User: The target is the bromodomain of yeast RSC2, a chromatin-remodeling complex subunit.

Target sequence: QNSSALYKDLRKEYESLFTLKEDSGLEISPIFNVLPPKKDYPDYYAVIKNPVSFNTLKKRIPHYTDAQQFMNDVVQIPWNAKTYNTRDSGIYKYALVLEKYLKDTIYPN

Starting antibody Fv, numbered sequentially along each chain: VH: QVQLVQSGAEVKKPGSSVKVSCKASGYILTKKILEWVRQAPGQGLEWMGIIRAESGWTDYNQRFKGRVTITADESTSTAYMELSSLRSEDTAVYYCARIDYVGSRALDLWGQGTLVTVSS VL: DIVMTQTPLSLSVTPGQPASISCRSSQSLVNFFGQTLLHWYLQKPGQSPQLLIYEASKRFSGVPDRFSGSGSGTDFTLKISRVEAEDVGVYYCMQGRKYPLTFGQGTKLEIK

Folding the sequences together gives this model.
């Protein structure tokens, strides 16, 4: 239940997430596309209270009533990754790339 | 000086229960995960179960699911493992251990162990 | 459950010589996030186990650099480049990929 203008703006921002690359040129988005399966990762869901993936964002975009709702969800993605994974892991490093992009484009005006 | 300090050795009769404590010292237990592992004399290591202290969420090795209960008291930074309906094959050293690297599930800090002897 | 198989079960080494311990898992230990969840522990005589290597190859804080881990998927190796007297004990591999977490049978290292 959002306006056509809001939907288009959020969709554009969402699609930009798939252009992000780390220093060696590898795309970072695939690891964030879906949530880990609950069957094998019950500890993830015990630790992570607001699980969000890019697929989660995609499903929610038609329902956001303002951009702040989208921003709150998208920042959760790198936060969750940094919470569950060790600092020296590849996904933690990818989360830092995503987090920097969000800070550079979303947080400061 | 971060430590996990366990309660002392116990001698139990078959059919009874034992409750082993594990107190975190030098850090706050709140957002940590604790696990329990046992080792029968001269044998290897066997994982028993896990607790997230903040939420009380637990998961158990199905070999023990009907007999093991793991709890935590955040106010005292202490976790507990209770094993019921004891048998002689439950004679073992029981360890608590911490996961600091949640996603790796590596046990980076271990208690000193608690010997539980089950004999008639 | 994932079965962890260690070889050898016992190892006798002259001080200063290398040692190598193998661990195989019945399933891949690569998790959803691309990490290989194989860990190595040492239990010295009369002591609790202590973490040596996590995620196949990462040395835990304070562990001497003569310890190294390698491997991928289902086949893993712990190496000690030069065995010292303090390295005596039982070495265990453990998988973190699936609950229940499971250990290898252990490899007892002795000095000859």
């Amino acid at each position: 239940q959002n306006s056509s203008a809001l939907y288009k703006d959020l969709r554009k921002e969402y699609e930009s997430l798939f252009t992000l690359k780390e220093d060696s040129g590898l795309e970072i988005s695939p690891i964030f596309n879906v949530l880990p399966p609950k069957k094998d990762y019950p500890d993830y869901y015990a630790v992570i209270k607001n699980p969000v993936s890019f697929n989660t964002l995609k499903k929610r975009i038609p329902h956001y009533t303002d951009a702040q709702q989208f921003m709150n969800d998208v920042v959760q993605i790198p936060w969750n990754a940094k919470t569950y994974n060790t600092r020296d892991s590849g996904i933690y490093k990818y989360a830092l790339v995503l987090e920097k992009y969000l800070k550079d484009t979303i947080y400061p005006n | 000086q971060v430590q996990l300090v366990q309660s002392g050795a116990e001698v139990k009769k078959p059919g009874s229960s034992v409750k082993v404590s594990c107190k975190a010292s030098g850090y706050i237990l709140t957002k940590k995960i604790l696990e329990w592992v046992r080792q029968a004399p001269g044998q290897g290591l066997e994982w028993m179960g896990i607790i997230r202290a903040e939420s009380g969420w637990t998961d158990y090795n199905q070999r023990f699911k009907g007999r093991v209960t793991i709890t935590a008291d955040e106010s005292t930074s202490t976790a507990y493992m209770e094993l019921s309906s004891l048998r002689s094959e439950d004679t073992a050293v029981y360890y608590c251990a911490r996961i600091d690297y949640v996603g790796s599930r590596a046990l980076d800090l271990w208690g000193q162990g608690t010997l539980v002897t089950v004999s008639s | 459950d994932i079965v962890m198989t260690q070889t050898p079960l016992s190892l006798s080494v002259t001080p200063g010589q290398p040692a190598s311990i193998s661990c195989r898992s019945s399933q891949s230990l690569v998790n959803f996030f691309g990490q290989t969840l194989l860990h190595w522990y040492l239990q010295k005589p009369g002591q609790s186990p202590q973490l040596l290597i996590y995620e196949a190859s990462k040395r835990f804080s304070g562990v001497p650099d003569r310890f190294s881990g390698s491997g991928s998927g289902t086949d893993f190796t712990l190496k000690i480049s030069r065995v010292e007297a303090e390295d005596v004990g039982v070495y265990y591999c453990m998988q973190g990929r699936k609950y229940p977490l499971t250990f290898g049978q252990g490899t007892k290292l002795e000095i000859k």

Advisor: All structures and binding effects here are model predictions, so experiments might show something different.

User: What happens to binding with VH R52Y, in CDR-H2?

Advisor: Predicted binding increases greatly, and this mutant becomes the working design. Tyrosine gives up arginine's hydrogen bond to the target A46 backbone but still rests against target A46 and V47. An aromatic ring probably suits these small nonpolar side chains better.

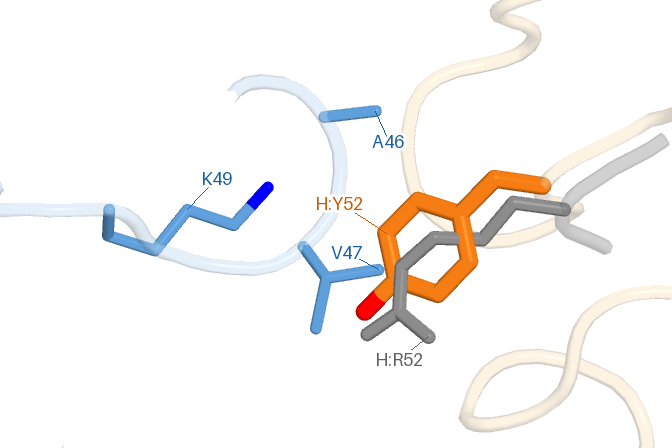
VH R52Y beside target A46, V47 and K49, with the old side chain gray, the new one orange and target residues blue. Only one of the repeated predictions is pictured each time, with dashes for its possible hydrogen bonds; a bond that most other predictions lack is treated as absent in the text.

User: Is binding lost with VH Y101W, in CDR-H3?

Advisor: No, it's predicted to be preserved, though the mutation isn't kept. Either ring lies against target T86, so the extra bulk seems to add little.

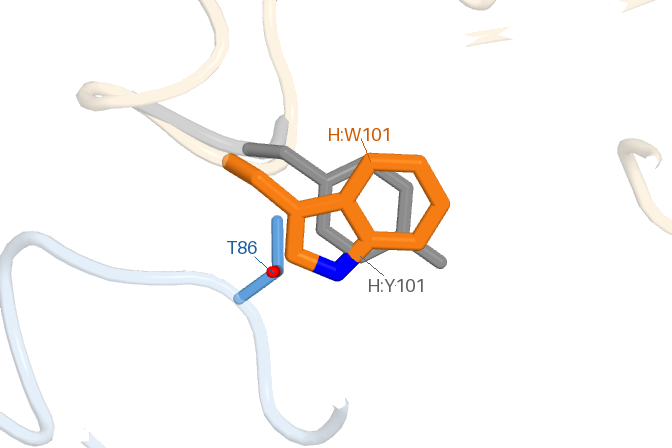
VH Y101W beside target T86.

User: True or false: VH Y52L and G103W with VL K58Y would boost affinity.

Advisor: False; predicted affinity drops sharply, and the working design stands. Beforehand, VH G103 in CDR-H3 hydrogen-bonds backbone to backbone with target Y84, and VL K58 in CDR-L2 forms a salt bridge with target D88. The mutant can't be placed reliably, so its contacts offer no explanation.

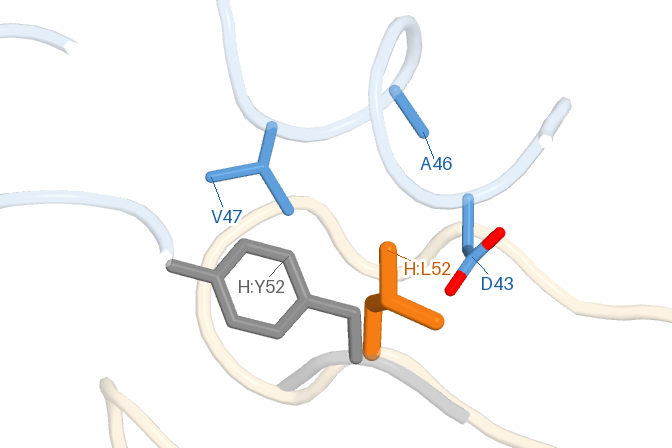
VH Y52L near target D43, A46 and V47, with the old binder overlaid on the new pose.

User: What if VH G103A joins VL Q35S, K58R and Y99R?

Advisor: Predicted binding decreases greatly, so none is kept. In CDR-L3, VL R99 loses tyrosine's contact and hydrogen bond with target D43, while VH W57 leaves target D43 and A46. VL S35 in CDR-L1 only grazes target S89. VH A103 and VL R58 retain the earlier bonds, so disruption around target D43 is a plausible cause.

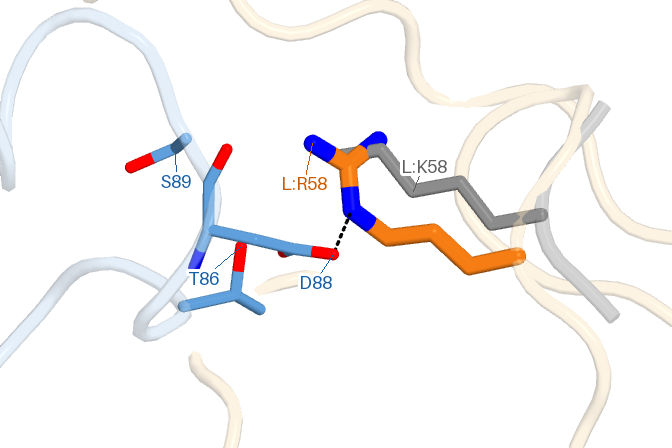
VL K58R beside target T86, D88 and S89.

User: Is binding lost with VH R105W, in CDR-H3?

Advisor: Yes, predicted binding declines steeply, so arginine stays. Tryptophan touches target D43 but loses the salt bridge to it and the hydrogen bond to the target D40 backbone. The bond from VH G103 to target Y84 also goes. This acidic patch appears to want a positive hydrogen-bond donor.

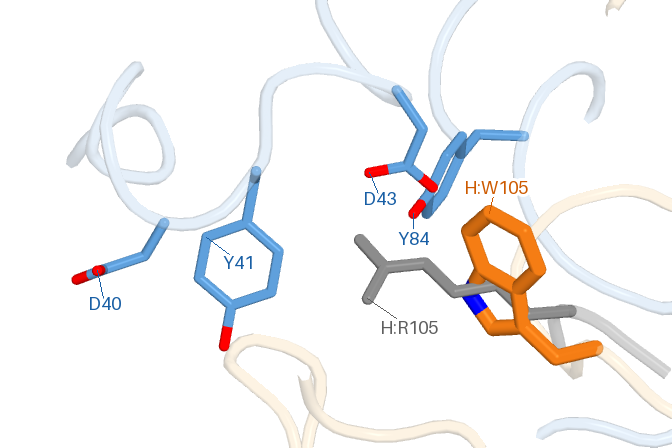
VH R105W among target D40, Y41, D43 and Y84.

User: True or false: VH I33L and Y101A with VL Y99F would raise affinity.

Advisor: False; predicted affinity stays level, and the working design is unchanged. VH position 33, in CDR-H1, remains peripheral, and VH A101 still reaches target T86. VL F99 lies against target P42 and D43 without tyrosine's hydrogen bond, suggesting the hydroxyl is dispensable.

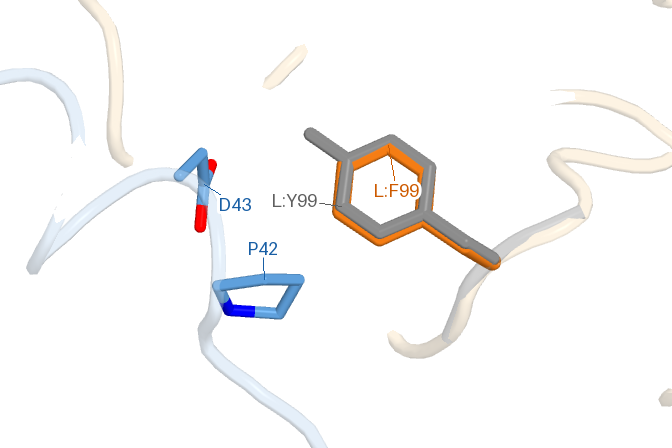
VL Y99F beside target P42 and D43.

User: What happens with VH Y52D and W57Y plus VL Y99R?

Advisor: Predicted binding falls sharply, and the mutant is dropped. The original rings cover target P42, D43, A46 and V47. Swapping rings for charges may spoil that fit, but there is no trustworthy modelled complex to confirm it.

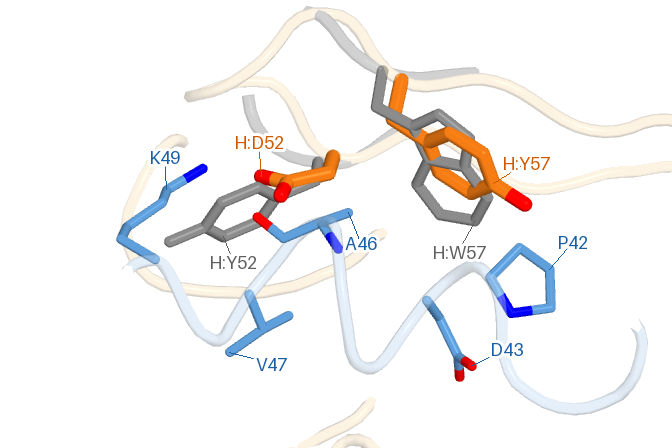
VH W57Y and Y52D near target P42, D43, A46, V47 and K49.

User: Is binding lost with VL N31S, Q35N and Y99F?

Advisor: No, a slight gain is predicted, and all three enter the working design. In CDR-L1, VL S31 only brushes target Y41 and VL N35 leaves target S89, while VL F99 loses the hydrogen bond to target D43. New contacts from VH R105 and VL F33 to target Y41 may compensate.

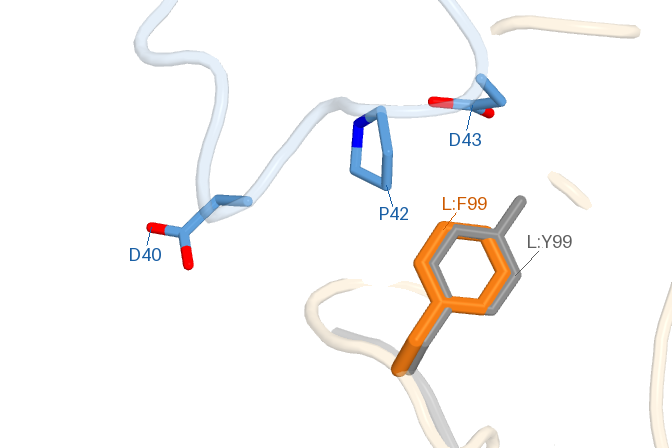
VL Y99F beside target D40, P42 and D43.

User: True or false: VH T58I and Y101A with VL F99Y would boost affinity.

Advisor: True, predicted affinity goes up slightly, and all three are kept. VH I58 in CDR-H2 has no stable target contact, VH A101 still meets target T86, and VL Y99 touches target P42 but no longer D43. The benefit may be indirect, since VH S55 now reaches target A46 and VH V102 reaches target D43 and V47.

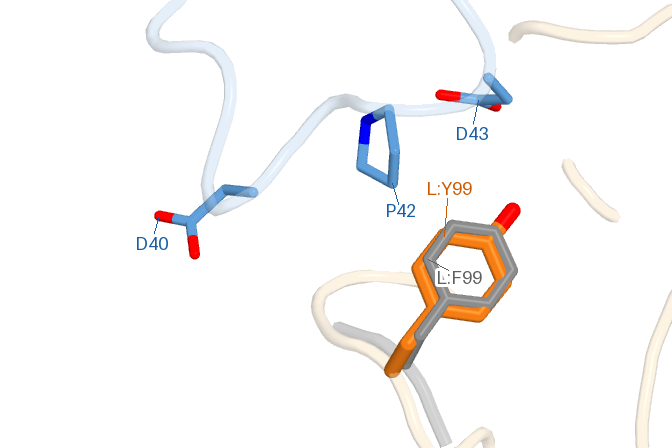
VL F99Y beside target D40, P42 and D43.

User: How does binding respond to VH I33Y with VL R97Y and K98H?

Advisor: It's predicted to decrease, so the working design stands. VH Y33 gains a hydrogen bond to the target D43 backbone, and VL H98 in CDR-L3 gains one to target D40. However, VL Y97 loses the salt bridge to that same aspartate, which may outweigh them.

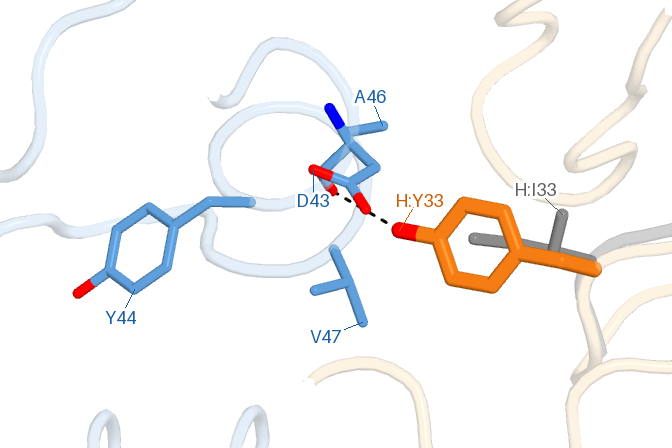
VH I33Y beside target D43, Y44, A46 and V47.

User: Is binding lost with VH W57V plus VL S31R, F32Y and K98Y?

Advisor: Yes, predicted binding declines greatly, and none is kept. Beforehand, VH W57 in CDR-H2 covers target P42, D43 and A46, while VL F32 in CDR-L1 nestles against target V34 through P37 and Y41. The mutant's placement is too uncertain to identify a cause.

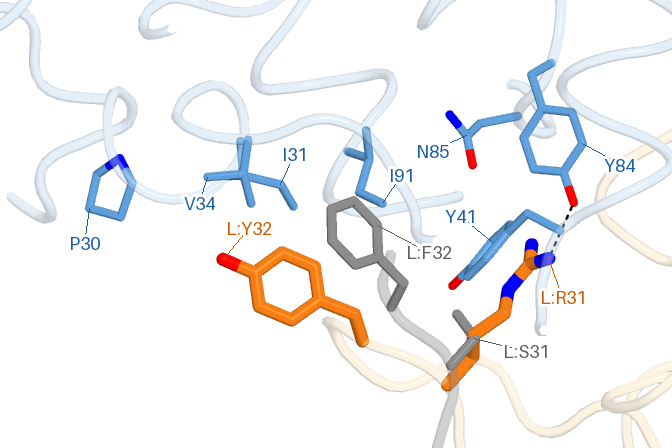
VL F32Y and S31R near target P30, I31, V34, Y41, Y84, N85 and I91.

User: True or false: VH S55R and V102P with VL S31N and Y99F would improve affinity.

Advisor: True, predicted affinity rises slightly, making this the working design. VH R55 in CDR-H2 adds a hydrogen bond to the target A46 backbone and reaches target K49. VH P102 leaves target D43 but keeps V47 and Y84, perhaps stiffening CDR-H3. VL N31 still meets target Y41, and VL F99 regains target D43. No single mutation can be credited.

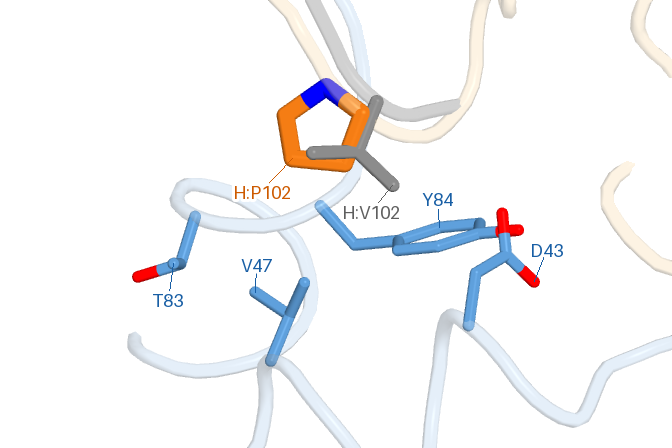
VH V102P among target D43, V47, T83 and Y84.

User: What happens with VH L34T and R55S plus VL N31D and F99Y?

Advisor: Predicted binding stays put, as does the working design. VH position 34, in CDR-H1, makes no lasting contact either way, and VL D31 still touches target Y41. VH S55 loses the hydrogen bond to target A46, suggesting that bond isn't essential.

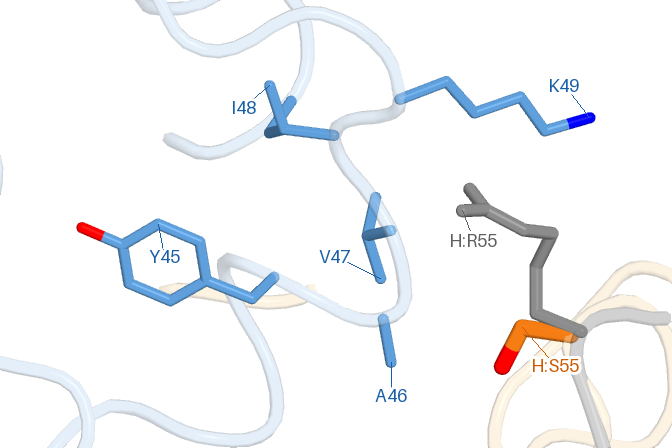
VH R55S beside target Y45 through K49.

User: Is binding lost with VH R55S and P102V plus VL F99Y?

Advisor: No, it's predicted to hold, though these reversions aren't kept. VH V102 regains target D43 as VL Y99 leaves it, and VH S55 no longer bonds to target A46. The salt bridge from VL R97 to target D40 also disappears, so its loss alone may not explain the earlier decline.

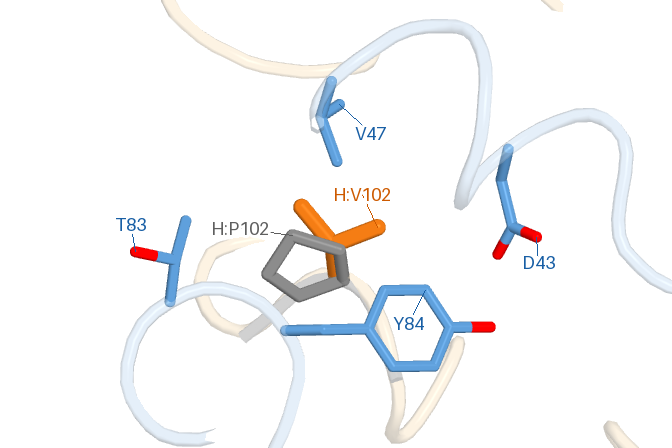
VH P102V among target D43, V47, T83 and Y84.

User: True or false: VL F32V, N35H and E55N would boost affinity.

Advisor: False; predicted affinity goes far down, and the mutant is dropped. VL V32 loses target V34, L35 and P37, probably being too short to span that nonpolar loop. VL N55 in CDR-L2 loses a hydrogen bond to target T86, while VL H35 bonds to target S89 instead of N85.

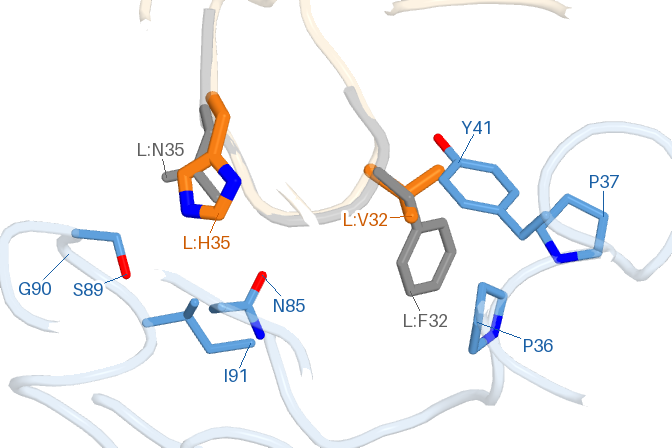
VL F32V and N35H near target P36, P37, Y41, N85, S89, G90 and I91.

User: What does VH I33L with VL N31Y, F32M and F99K do to binding?

Advisor: Predicted binding decreases greatly, so none is kept. VL M32 loses target V34 through P37, and VL K99 leaves target P42 and D43. Added contact from VH L33 to target V47 and from VL Y31 to target Y84 apparently can't compensate.

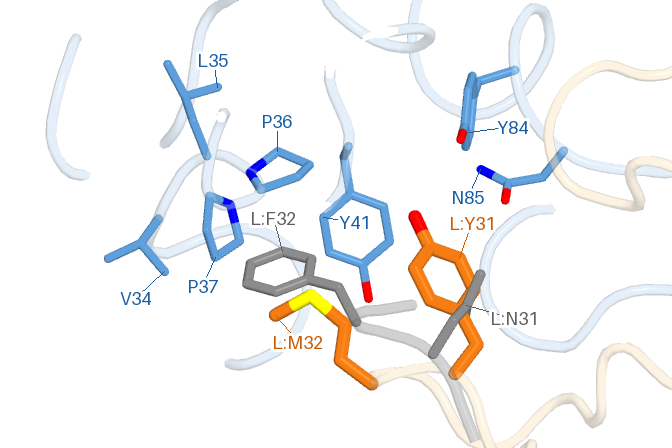
VL F32M and N31Y near target V34 through P37, Y41, Y84 and N85.

User: Is binding lost with VH G103V plus VL F32M and F99Y?

Advisor: Yes, a large decline is predicted, and the working design stands. VH V103 touches target Y84 and N85 but lacks glycine's backbone hydrogen bond, while VL M32 loses target V34, L35 and P37. Either could be responsible, whereas VL Y99 is tolerated in other mutants.

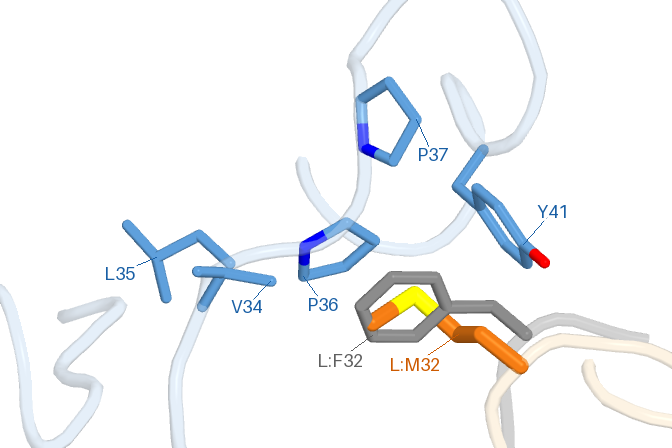
VL F32M beside target V34 through P37 and Y41.

User: True or false: VH R105I would raise affinity.

Advisor: False; predicted affinity falls steeply, so arginine stays. Isoleucine makes no stable contact, forfeiting the salt bridge with target D43 and hydrogen bonds to target D40 and Y84. As with tryptophan, a nonpolar side chain seems unable to replace arginine's charge and reach.

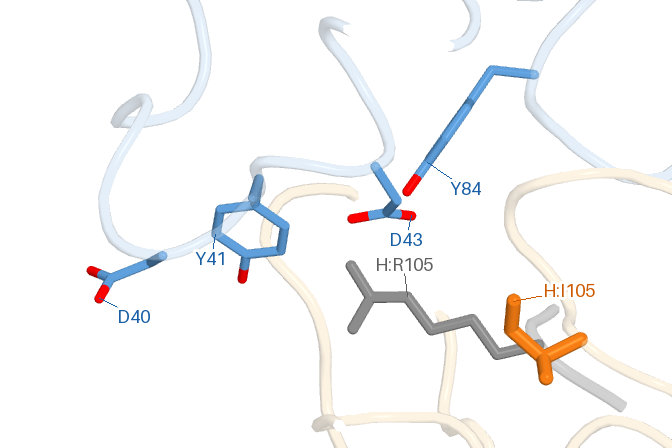
VH R105I among target D40, Y41, D43 and Y84.

User: Which design comes out best?

Advisor: The working design, carrying VH R52Y, S55R, T58I, Y101A and V102P with VL Q35N and Y99F, is predicted to bind far better than the start.

Its sequence: VH: QVQLVQSGAEVKKPGSSVKVSCKASGYILTKKILEWVRQAPGQGLEWMGIIYAERGWIDYNQRFKGRVTITADESTSTAYMELSSLRSEDTAVYYCARIDAPGSRALDLWGQGTLVTVSS VL: DIVMTQTPLSLSVTPGQPASISCRSSQSLVNFFGNTLLHWYLQKPGQSPQLLIYEASKRFSGVPDRFSGSGSGTDFTLKISRVEAEDVGVYYCMQGRKFPLTFGQGTKLEIK

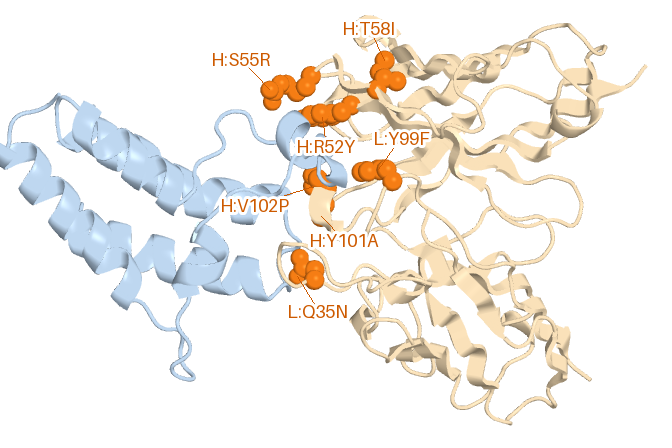
The final complex, with the target pale blue, the binder pale orange and side chains that differ from the start as orange spheres.

User: What does this target want from a binder?

Advisor: The predictions most clearly favor tyrosine at VH 52, against target A46 and V47, and arginine at VH 105, facing target D40 and D43. Single mutations support both.

Combined mutations suggest keeping VL F32 against the nonpolar target V34–P37 loop, VH W57 over target P42, D43 and A46, and VH G103 at the target Y84 backbone. They also favor phenylalanine or tyrosine at VL 99, beside target P42. VH positions 55, 101 and 102 are more forgiving.

The predictions disfavor hydrophobic replacements for VH R105 and, less certainly, positive charge at VL 99, side chains at VH 103 and substitutes for VL F32. Extra hydrogen bonds alone don't reliably improve predicted binding.